Nanobody substitutions against a Sphingobacterium immunity protein

The target is immunity protein 50 of a polymorphic toxin system, from Sphingobacterium: MVYLGKDDELLDILVNQAYLSNAVIYRINVCLIDDVLCVEVNFKIQGSKVKEMKIVFQVVKEYGFNYNSMSFFYNIEMFKLLKCDGFYYISFDPYEDDFERSTMDNDIILFEHFEAYST

The starting binder is a nanobody (VHH): EVQLVESGGGVVQPGGSLRLSCAASGFTVSSYSMSWVRQAPGKGPEWVSSIWSINGVLLYADSVKGRFTISRDNSKNTLYLQMNSLRPEDTALYYCARDKNPLWPNDFDYSSQGTLVTVSS

Predicted structure:
């Protein structure tokens, strides 16, 4: 695995340089690592230099994923990634493409740290 | 004015080595994600390798992993590609480029003209 970045570095990469558009989520793992709640998400990114990516979200404060069989989990069309008051927030199915968290955003994680790896 | 000038191409036997250089002017190489790209005769561009500005992450196409090494020398403002264990299918025109988007291949705002690498017996 190749380390790709973390926290503010990774936010800059994902928001300002590259998007997860055309990415397919193929695994979500909710776990405790040393008594810290983590969520790991694995992506395939068609056409990218980084064909597969894993993001580890750490010190998770909130998460929620919804699925139905006509599901958006196989494709990410748009995502919202924000930094708010010492936390980060991501939605893989945001209600609007804006700069604020919405109660209508789906597939969300609220967390303190994250880091990404290529596989 | 931004310029990228490559050198080091040539003819080499299979199993041989070459080192490509890409001298940059008009910008600082370490401030941008930089790539090597190749184009074989009759083919489209193929991304080869990148080095990221933010944290120096090195990325390689599967076809060159373990054989090629990208590096940069910030004091000379120069990008390098060390190519070892060369194969006939590595024959191509090689360019260096300044990336716009570090995750996407062939998405650059400046590129060099290219230096020909020929691998043949």
């Amino acid at each position: 695995m190749v380390y790709l970045g973390k926290d503010d570095e990774l936010l800059d990469i994902l928001v300002n340089q590259a998007y997860l558009s055309n990415a397919v989520i193929y695994r979500i793992n909710v776990c405790l690592i040393d008594d810290v709640l983590c969520v790991e998400v694995n992506f395939k990114i068609q056409g990218s230099k980084v064909k597969e990516m894993k993001i580890v979200f750490q010190v998770v404060k909130e998460y929620g994923f919804n699925y139905n069989s006509m599901s958006f989990f196989y494709n990410i069309e748009m995502f919202k990634l924000l930094k708010c008051d010492g936390f980060y927030y991501i939605s893989f199915d945001p209600y609007e493409d804006d700069f604020e968290r919405s109660t209508m955003d789906n597939d969300i994680i609220l967390f303190e740290h994250f880091e990404a790896y290529s596989t | 004015e931004v310029q990228l000038v490559e050198s080091g191409g040539g003819v080499v036997q299979p199993g041989g080595s070459l080192r490509l250089s890409c001298a940059a002017s008009g910008f600082t190489v370490s401030s941008y994600s930089m790539s090597w790209v190749r184009q074989a005769p009759g083919k489209g561009p193929e991304w080869v390798s990148s080095i990221w500005s933010i944290n120096g992450v090195l990325l390689y196409a599967d076809s060159v992993k373990g054989r090629f090494t990208i590096s940069r020398d910030n004091s000379k403002n120069t990008l390098y590609l060390q190519m070892n264990s060369l194969r006939p299918e590595d024959t191509a025109l090689y360019y260096c480029a300044r990336d716009k988007n570090p995750l996407w291949p062939n998405d650059f705002d400046y590129s060099s003209q290219g230096t020909l690498v020929t691998v043949s017996s």

One side of the target site offers hydrophobic Leu4, on a strand, and Ile13, on a helix with acidic Glu9 and Asp12. The other side is mostly loops, one carrying Asn16, Gln17 and Tyr19, another running from Gln46 to Val50. Numbering is sequential along each chain and follows no antibody scheme.

The starting nanobody meets the strand and helix with its second binding loop, CDR2, through Trp52, Ile54, Asn55 and Val57. Its third loop, CDR3, lies against the target loops, where binder Asp99 forms a salt bridge with target Lys49. Nothing here is measured; every structure and outcome is predicted.

1. Would the L59F+L103I variant bind the target less well than the starting design? Yes, it is predicted to bind less well, and the start remains the running best. Binder Leu59 and Leu103 both rest against target Val50, and the Leu103 backbone hydrogen-bonds to target Ser48 and Lys49. The variant cannot be placed reliably on the target. A larger ring or a branch nearer the backbone may disturb this fit, but the effects cannot be separated.

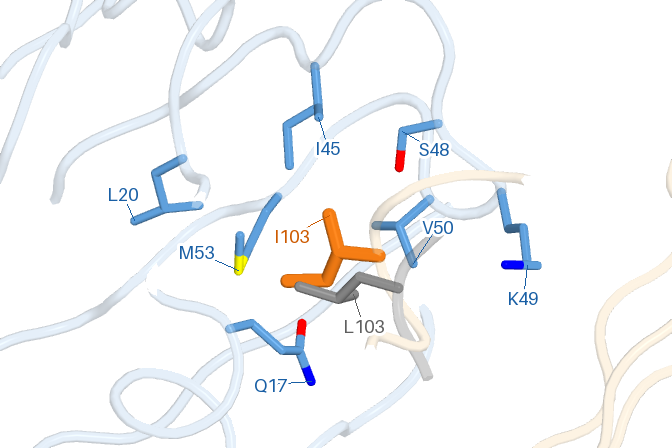
L103I, with the old side chain in gray, the new one in orange, and target residues including Ser48, Lys49 and Val50 in blue. Here and below, any dashes link polar atoms that lie close in one sampled model; the discussion ignores those that don't recur across predictions.

2. Suppose N55Y+P102L+W104F were introduced into the binder. What would happen to its binding? It is predicted to weaken, so the variant is dropped. Binder Asn55 hydrogen-bonds to the backbone of target Leu4, Pro102 touches target Gln17, and Trp104 covers target Ile45, Gly47 and Ser48. No dependable complex emerges. Losing the small amide, the proline's rigidity or the broad indole ring could each be responsible.

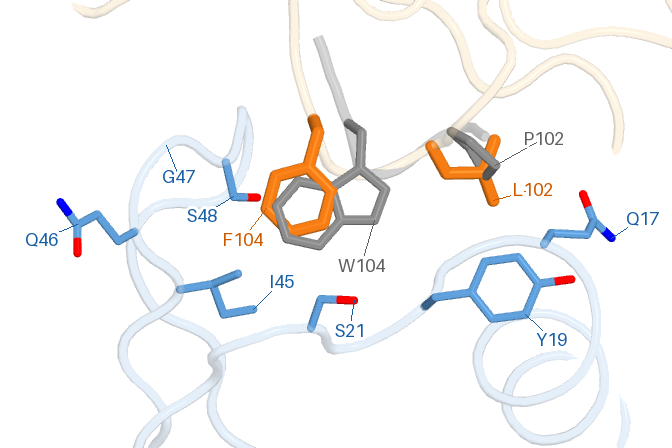
W104F and P102L, with target Gln17, Tyr19, Ile45, Gly47 and Ser48.

3. How does N101Y+W104F alter the way the binder recognises the target? Predicted recognition worsens, and the start is kept. Binder Asn101, which lies against target Gln17 and Ala18, grows into an aromatic residue while the ring at 104 shrinks. The new contacts are uncertain. A second setback involving W104F suggests that the larger ring matters, although that substitution is not made alone.

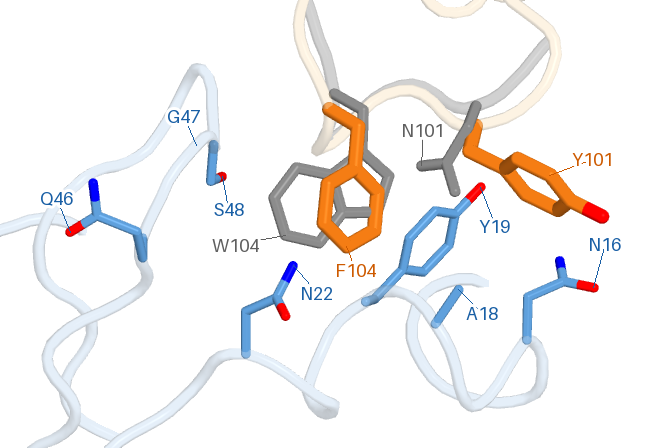
W104F and N101Y, with target Asn16, Ala18, Tyr19, Gly47 and Ser48.

4. Would I54Y+L58T bind less well than the running best? Yes, weaker binding is expected, and neither substitution is kept. Binder Ile54 sits against Glu9 and Ile13 of the target helix, whereas Leu58 only grazes target Val2. Tyrosine may be too bulky beside the helix, but there is no trustworthy arrangement of the variant to confirm this.

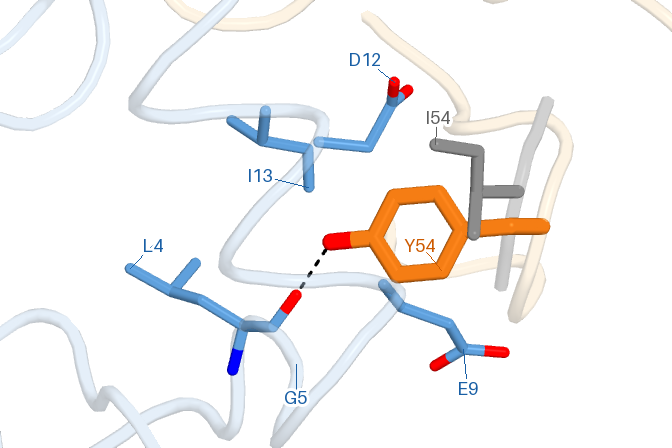
I54Y, with target Leu4, Glu9, Asp12 and Ile13.

5. Suppose the binder carried I54T+V57T+P105E. What would happen to its binding? Little change is predicted, and the start stays in place. Binder Thr54 only brushes the helix that isoleucine leaned on, while Thr57 trades packing against target Leu4 for a hydrogen bond to the Tyr3 backbone. Binder Glu105 gains a backbone-to-backbone hydrogen bond with target Gly47, plausibly using the amide hydrogen that proline lacks. Binder Ser50 also settles against target Lys49. The gains and losses appear to cancel.

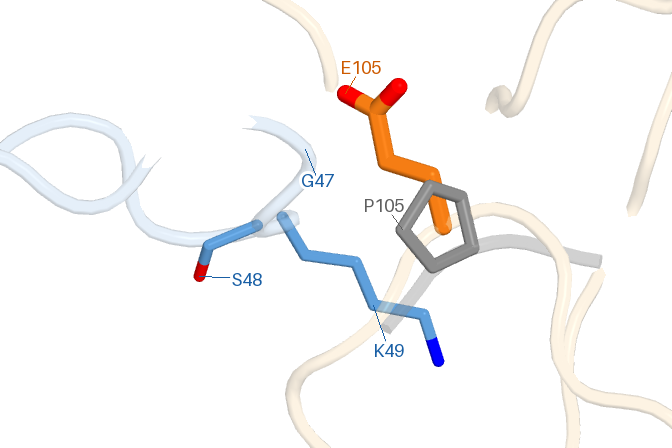
P105E, with target Gly47, Ser48 and Lys49.

6. How does L58Y+K100R affect recognition of the target? Modelled recognition worsens, and the pair is discarded. Both binder positions are peripheral, with Leu58 just reaching target Val2 and Lys100 just reaching target Gln17. The variant has no well-defined placement, and such faint starting contacts do not explain the loss.

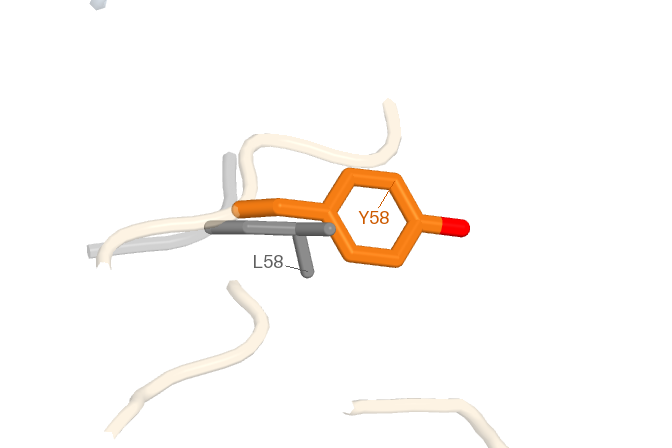
L58Y, with no target residue close enough to be drawn.

7. Would S50L+L103D bind less well than the running best? Yes, far less well by prediction, so it is set aside. Binder Ser50 hydrogen-bonds to target Lys49, which a leucine side chain cannot do. Binder Leu103 lies against target Ala18 and Val50, nonpolar neighbours that would poorly compensate an aspartate for losing its surrounding water. Either change could be costly, and the resulting geometry is unresolved.

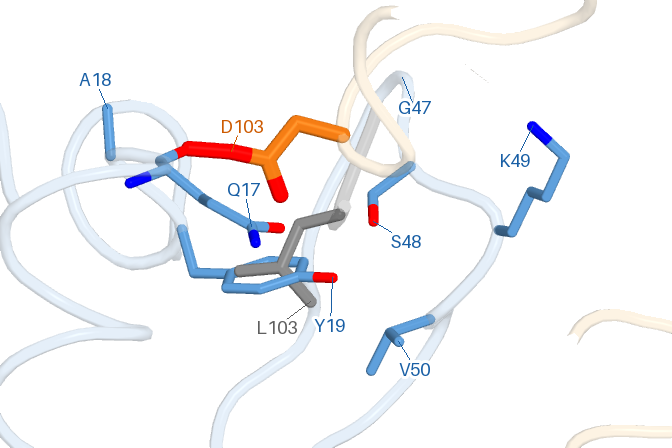
L103D, with target Ala18, Tyr19, Lys49 and Val50.

8. Suppose K100T+P105Y were introduced. What would happen to binding? It is predicted to improve, and this variant becomes the running best. Binder Thr100 skims target Gln17, much as lysine did. Binder Tyr105 rests on target Gly47, and the backbones of Tyr105 and Asn101 gain hydrogen bonds to target Lys49. Meanwhile, binder Ser35 and Ser50 lose their bonds to that lysine, and binder Asp62 loses its salt bridge to target Lys51. Holding Lys49 with the CDR3 backbone may outweigh those losses, though neither substitution can claim the credit alone.

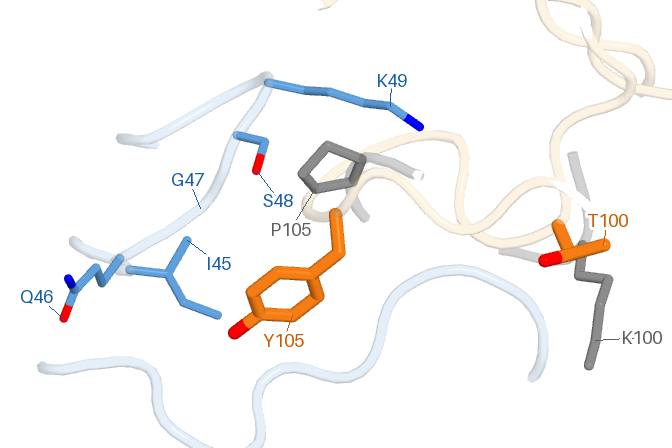
P105Y and K100T, with target residues Ile45 through Lys49.

9. How does W52Y+I54L change the way the binder recognises the target? Computed recognition worsens sharply, so variant 8 stands. Binder Trp52 contacts target Leu4 and Ile13, and Ile54 now lies against target Glu9, Asp12 and Gln17. A tyrosine hydroxyl may suit the hydrophobic patch poorly, or leucine's shape may fit the helix less well. Without a reliable complex, both remain guesses.

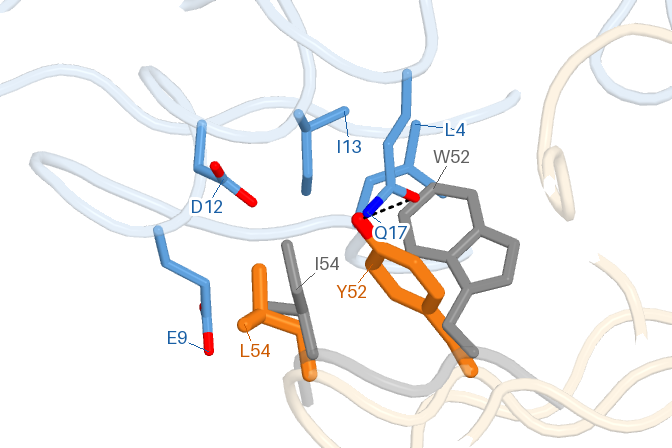
I54L and W52Y, with target Leu4, Glu9, Asp12, Ile13 and Gln17.

10. Would S50N+W52F bind less well than the running best? No, it is predicted to bind better, and both substitutions are carried forward. Binder Asn50, like the serine before it, hardly touches target Lys49. Phe52 keeps contact with target Ile13 but gives up Leu4. The new contacts appear in CDR3: Asn101 meets target Ala18 and hydrogen-bonds to the Tyr19 backbone, while Leu103 exchanges target Val50 for Ile13. Binder Pro102 comes away from target Gln17. One reading is that the pair lets CDR3 settle differently around Ile13.

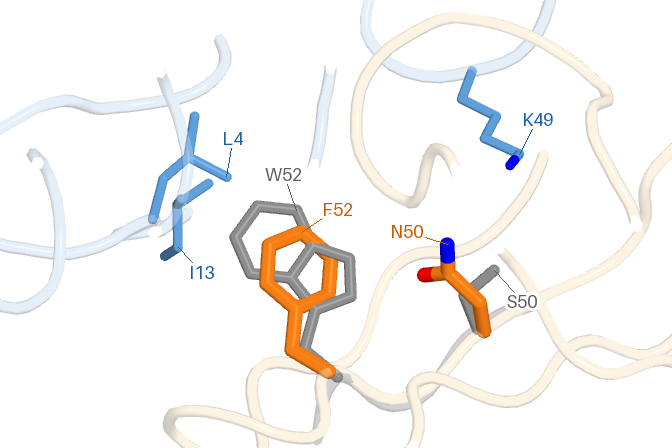
W52F and S50N, with target Leu4, Ile13 and Lys49.

11. Suppose V29I+Y105E were added. What would happen to binding? It is expected to weaken greatly, and variant 10 remains the running best. Binder position 29 has no steady target contact before or after. Tyr105 by now hydrogen-bonds to target Ser21 as well as resting on Gly47, and glutamate keeps only the backbone bond to target Lys49. Binder Asn101 also loses its bond to target Tyr19. A new bond from binder Asn106 to target Ser48 apparently cannot make up the difference.

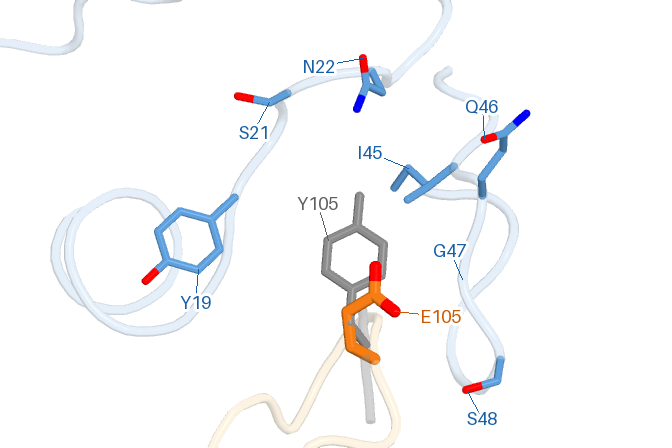
Y105E, with target Tyr19, Ser21, Gly47 and Ser48.

12. How does S53L+Y105L+N106Q alter recognition? It becomes much worse in the prediction, and nothing is kept. Binder Ser53 lightly touches target Gln17, as Asn106 does target Ser48 and Lys49. Leucine at 105 cannot reproduce tyrosine's hydrogen bonds to target Ser21, and the larger residues at 53 and 106 may add crowding without replacing them. How this variant would sit is unclear.

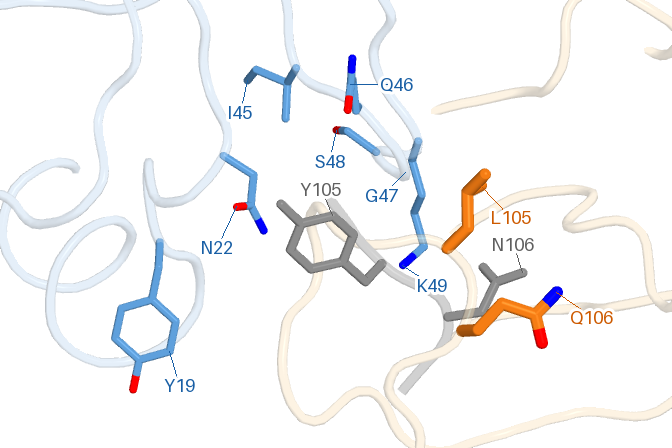
Y105L and N106Q, with target Tyr19, Gly47, Ser48 and Lys49.

13. Would S53G+N101H+Y105E bind less well than the running best? No, its predicted binding is better, and it takes over as the running best. Binder His101 hydrogen-bonds to the backbones of target Ile13 and Asn16, and nestles against both residues along with Gln17 and Tyr19. Glu105 gives up target Ser21 but touches Ser48 and bonds backbone to backbone with Gly47. Gly53 makes no steady contact. Elsewhere, binder Asn50 gains contact with target Lys49, Phe52 with Leu4, and Thr100 with Gln17, while binder Ile54 and Leu103 shed some packing. Since Y105E also features in the large loss of variant 11, its effect seems to depend on its company. Histidine, a ring that can both pack and hydrogen-bond, may supply the compensation.

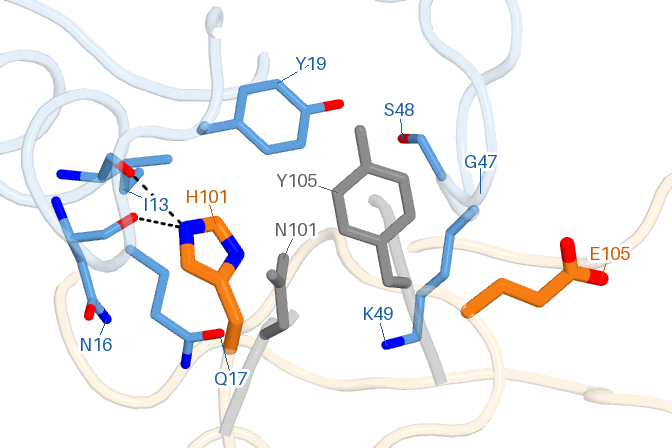
N101H and Y105E, with target Ile13, Asn16, Gln17, Tyr19, Gly47 and Ser48.

14. Suppose L59I+H101S+W104H were introduced. What would happen to binding? A steep drop is predicted, so variant 13 stays. Binder Leu59 spans target Leu4 and Val50. Trp104 now hydrogen-bonds to target Gln17 and covers Tyr19, Ile45, Gly47 and Ser48. Smaller side chains at 101 and 104 would probably leave much of this surface uncovered, although the variant yields no convincing complex to inspect.

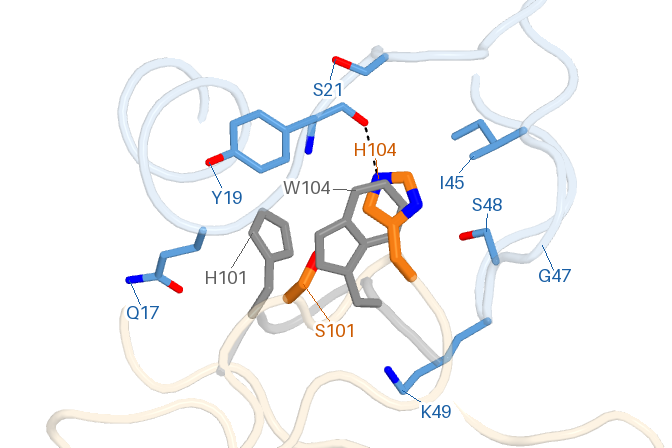
W104H and H101S, with target Gln17, Tyr19, Ile45, Gly47 and Ser48.

15. How does F52W+V57T+T100K affect recognition of the target? Predicted recognition worsens greatly, and the variant is dropped. The restored Trp52 and Lys100 keep the contacts of the residues they replace, but Thr57 only skims target Tyr3 and Leu4, where valine sat snugly. Binder Ile54 comes off target Asp12 and Ile13, and Asn55 loses its bond to the target Leu4 backbone, though Glu105 gains packing on target Gly47. CDR2 appears to loosen as a whole. V57T is tolerated in variant 5, so the combination or its setting may be to blame.

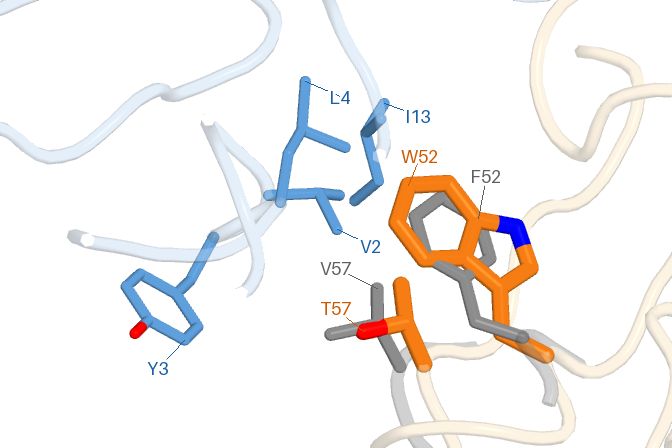
F52W and V57T, with target Val2, Tyr3, Leu4 and Ile13.

16. Would N50Y+D99V bind less well than the running best? Yes, its computed binding is far weaker, and neither substitution is kept. Both binder positions engage target Lys49, Asn50 by packing and Asp99 through the salt bridge. The variant's placement is uncertain, but valine removes the lysine's charge partner, and tyrosine may crowd the space it occupies.

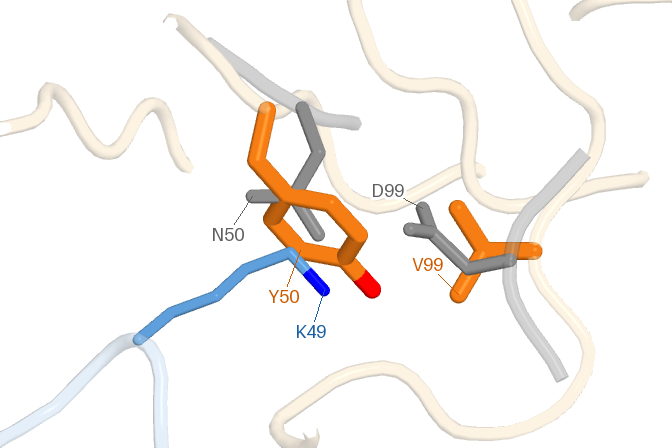
N50Y and D99V, with target Lys49.

The overall best is variant 13, which carries S50N+W52F+S53G+K100T+N101H+P105E relative to the start. It is predicted to bind far better than the starting nanobody, and its interface is modelled with confidence.

Its sequence is: EVQLVESGGGVVQPGGSLRLSCAASGFTVSSYSMSWVRQAPGKGPEWVSNIFGINGVLLYADSVKGRFTISRDNSKNTLYLQMNSLRPEDTALYYCARDTHPLWENDFDYSSQGTLVTVSS

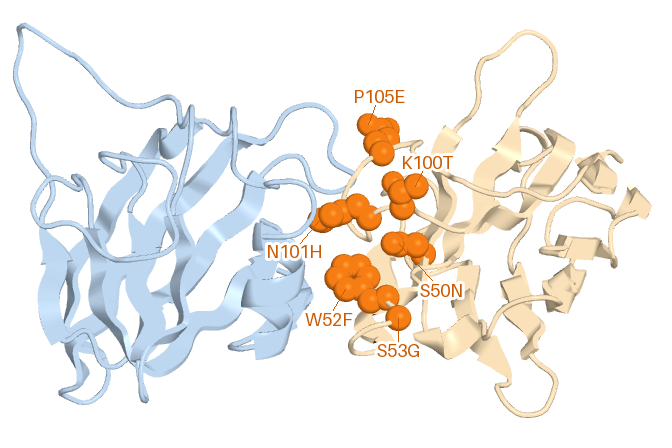
The final complex, with the target in pale blue, the binder in pale orange, and side chains that differ from the start as orange spheres.

The predictions favor a binder that surrounds target Lys49. Binder Asp99 supplies the negative charge, Trp47 and a modest polar residue such as Asn50 lie alongside, and the backbone of residues 102 to 104 provides hydrogen bonds. On the neighbouring target surface, they favor histidine at binder position 101 to reach the Ile13 and Asn16 backbones, proline at 102 and leucine at 103 against Ile13, and a broad tryptophan at 104 over Tyr19, Ile45 and Gly47. Threonine at 100 accompanies every improved design. Position 105 can engage target Gly47 as either tyrosine or glutamate, but the choice appears to depend on the rest of the binder.

Around target Leu4 and Ile13, the predictions favor hydrophobic cover from binder Phe52, Ile54, Val57 and Leu59, with Asn55 bonding to the strand backbone. They disfavor variants that remove the charge at 99, put a large side chain at 50, place an acid at 103, shrink the ring at 104, or bring tyrosine to 52, 54 or 55. Each of those changes comes with other substitutions, so the warnings are firmer for the combinations than for any single residue.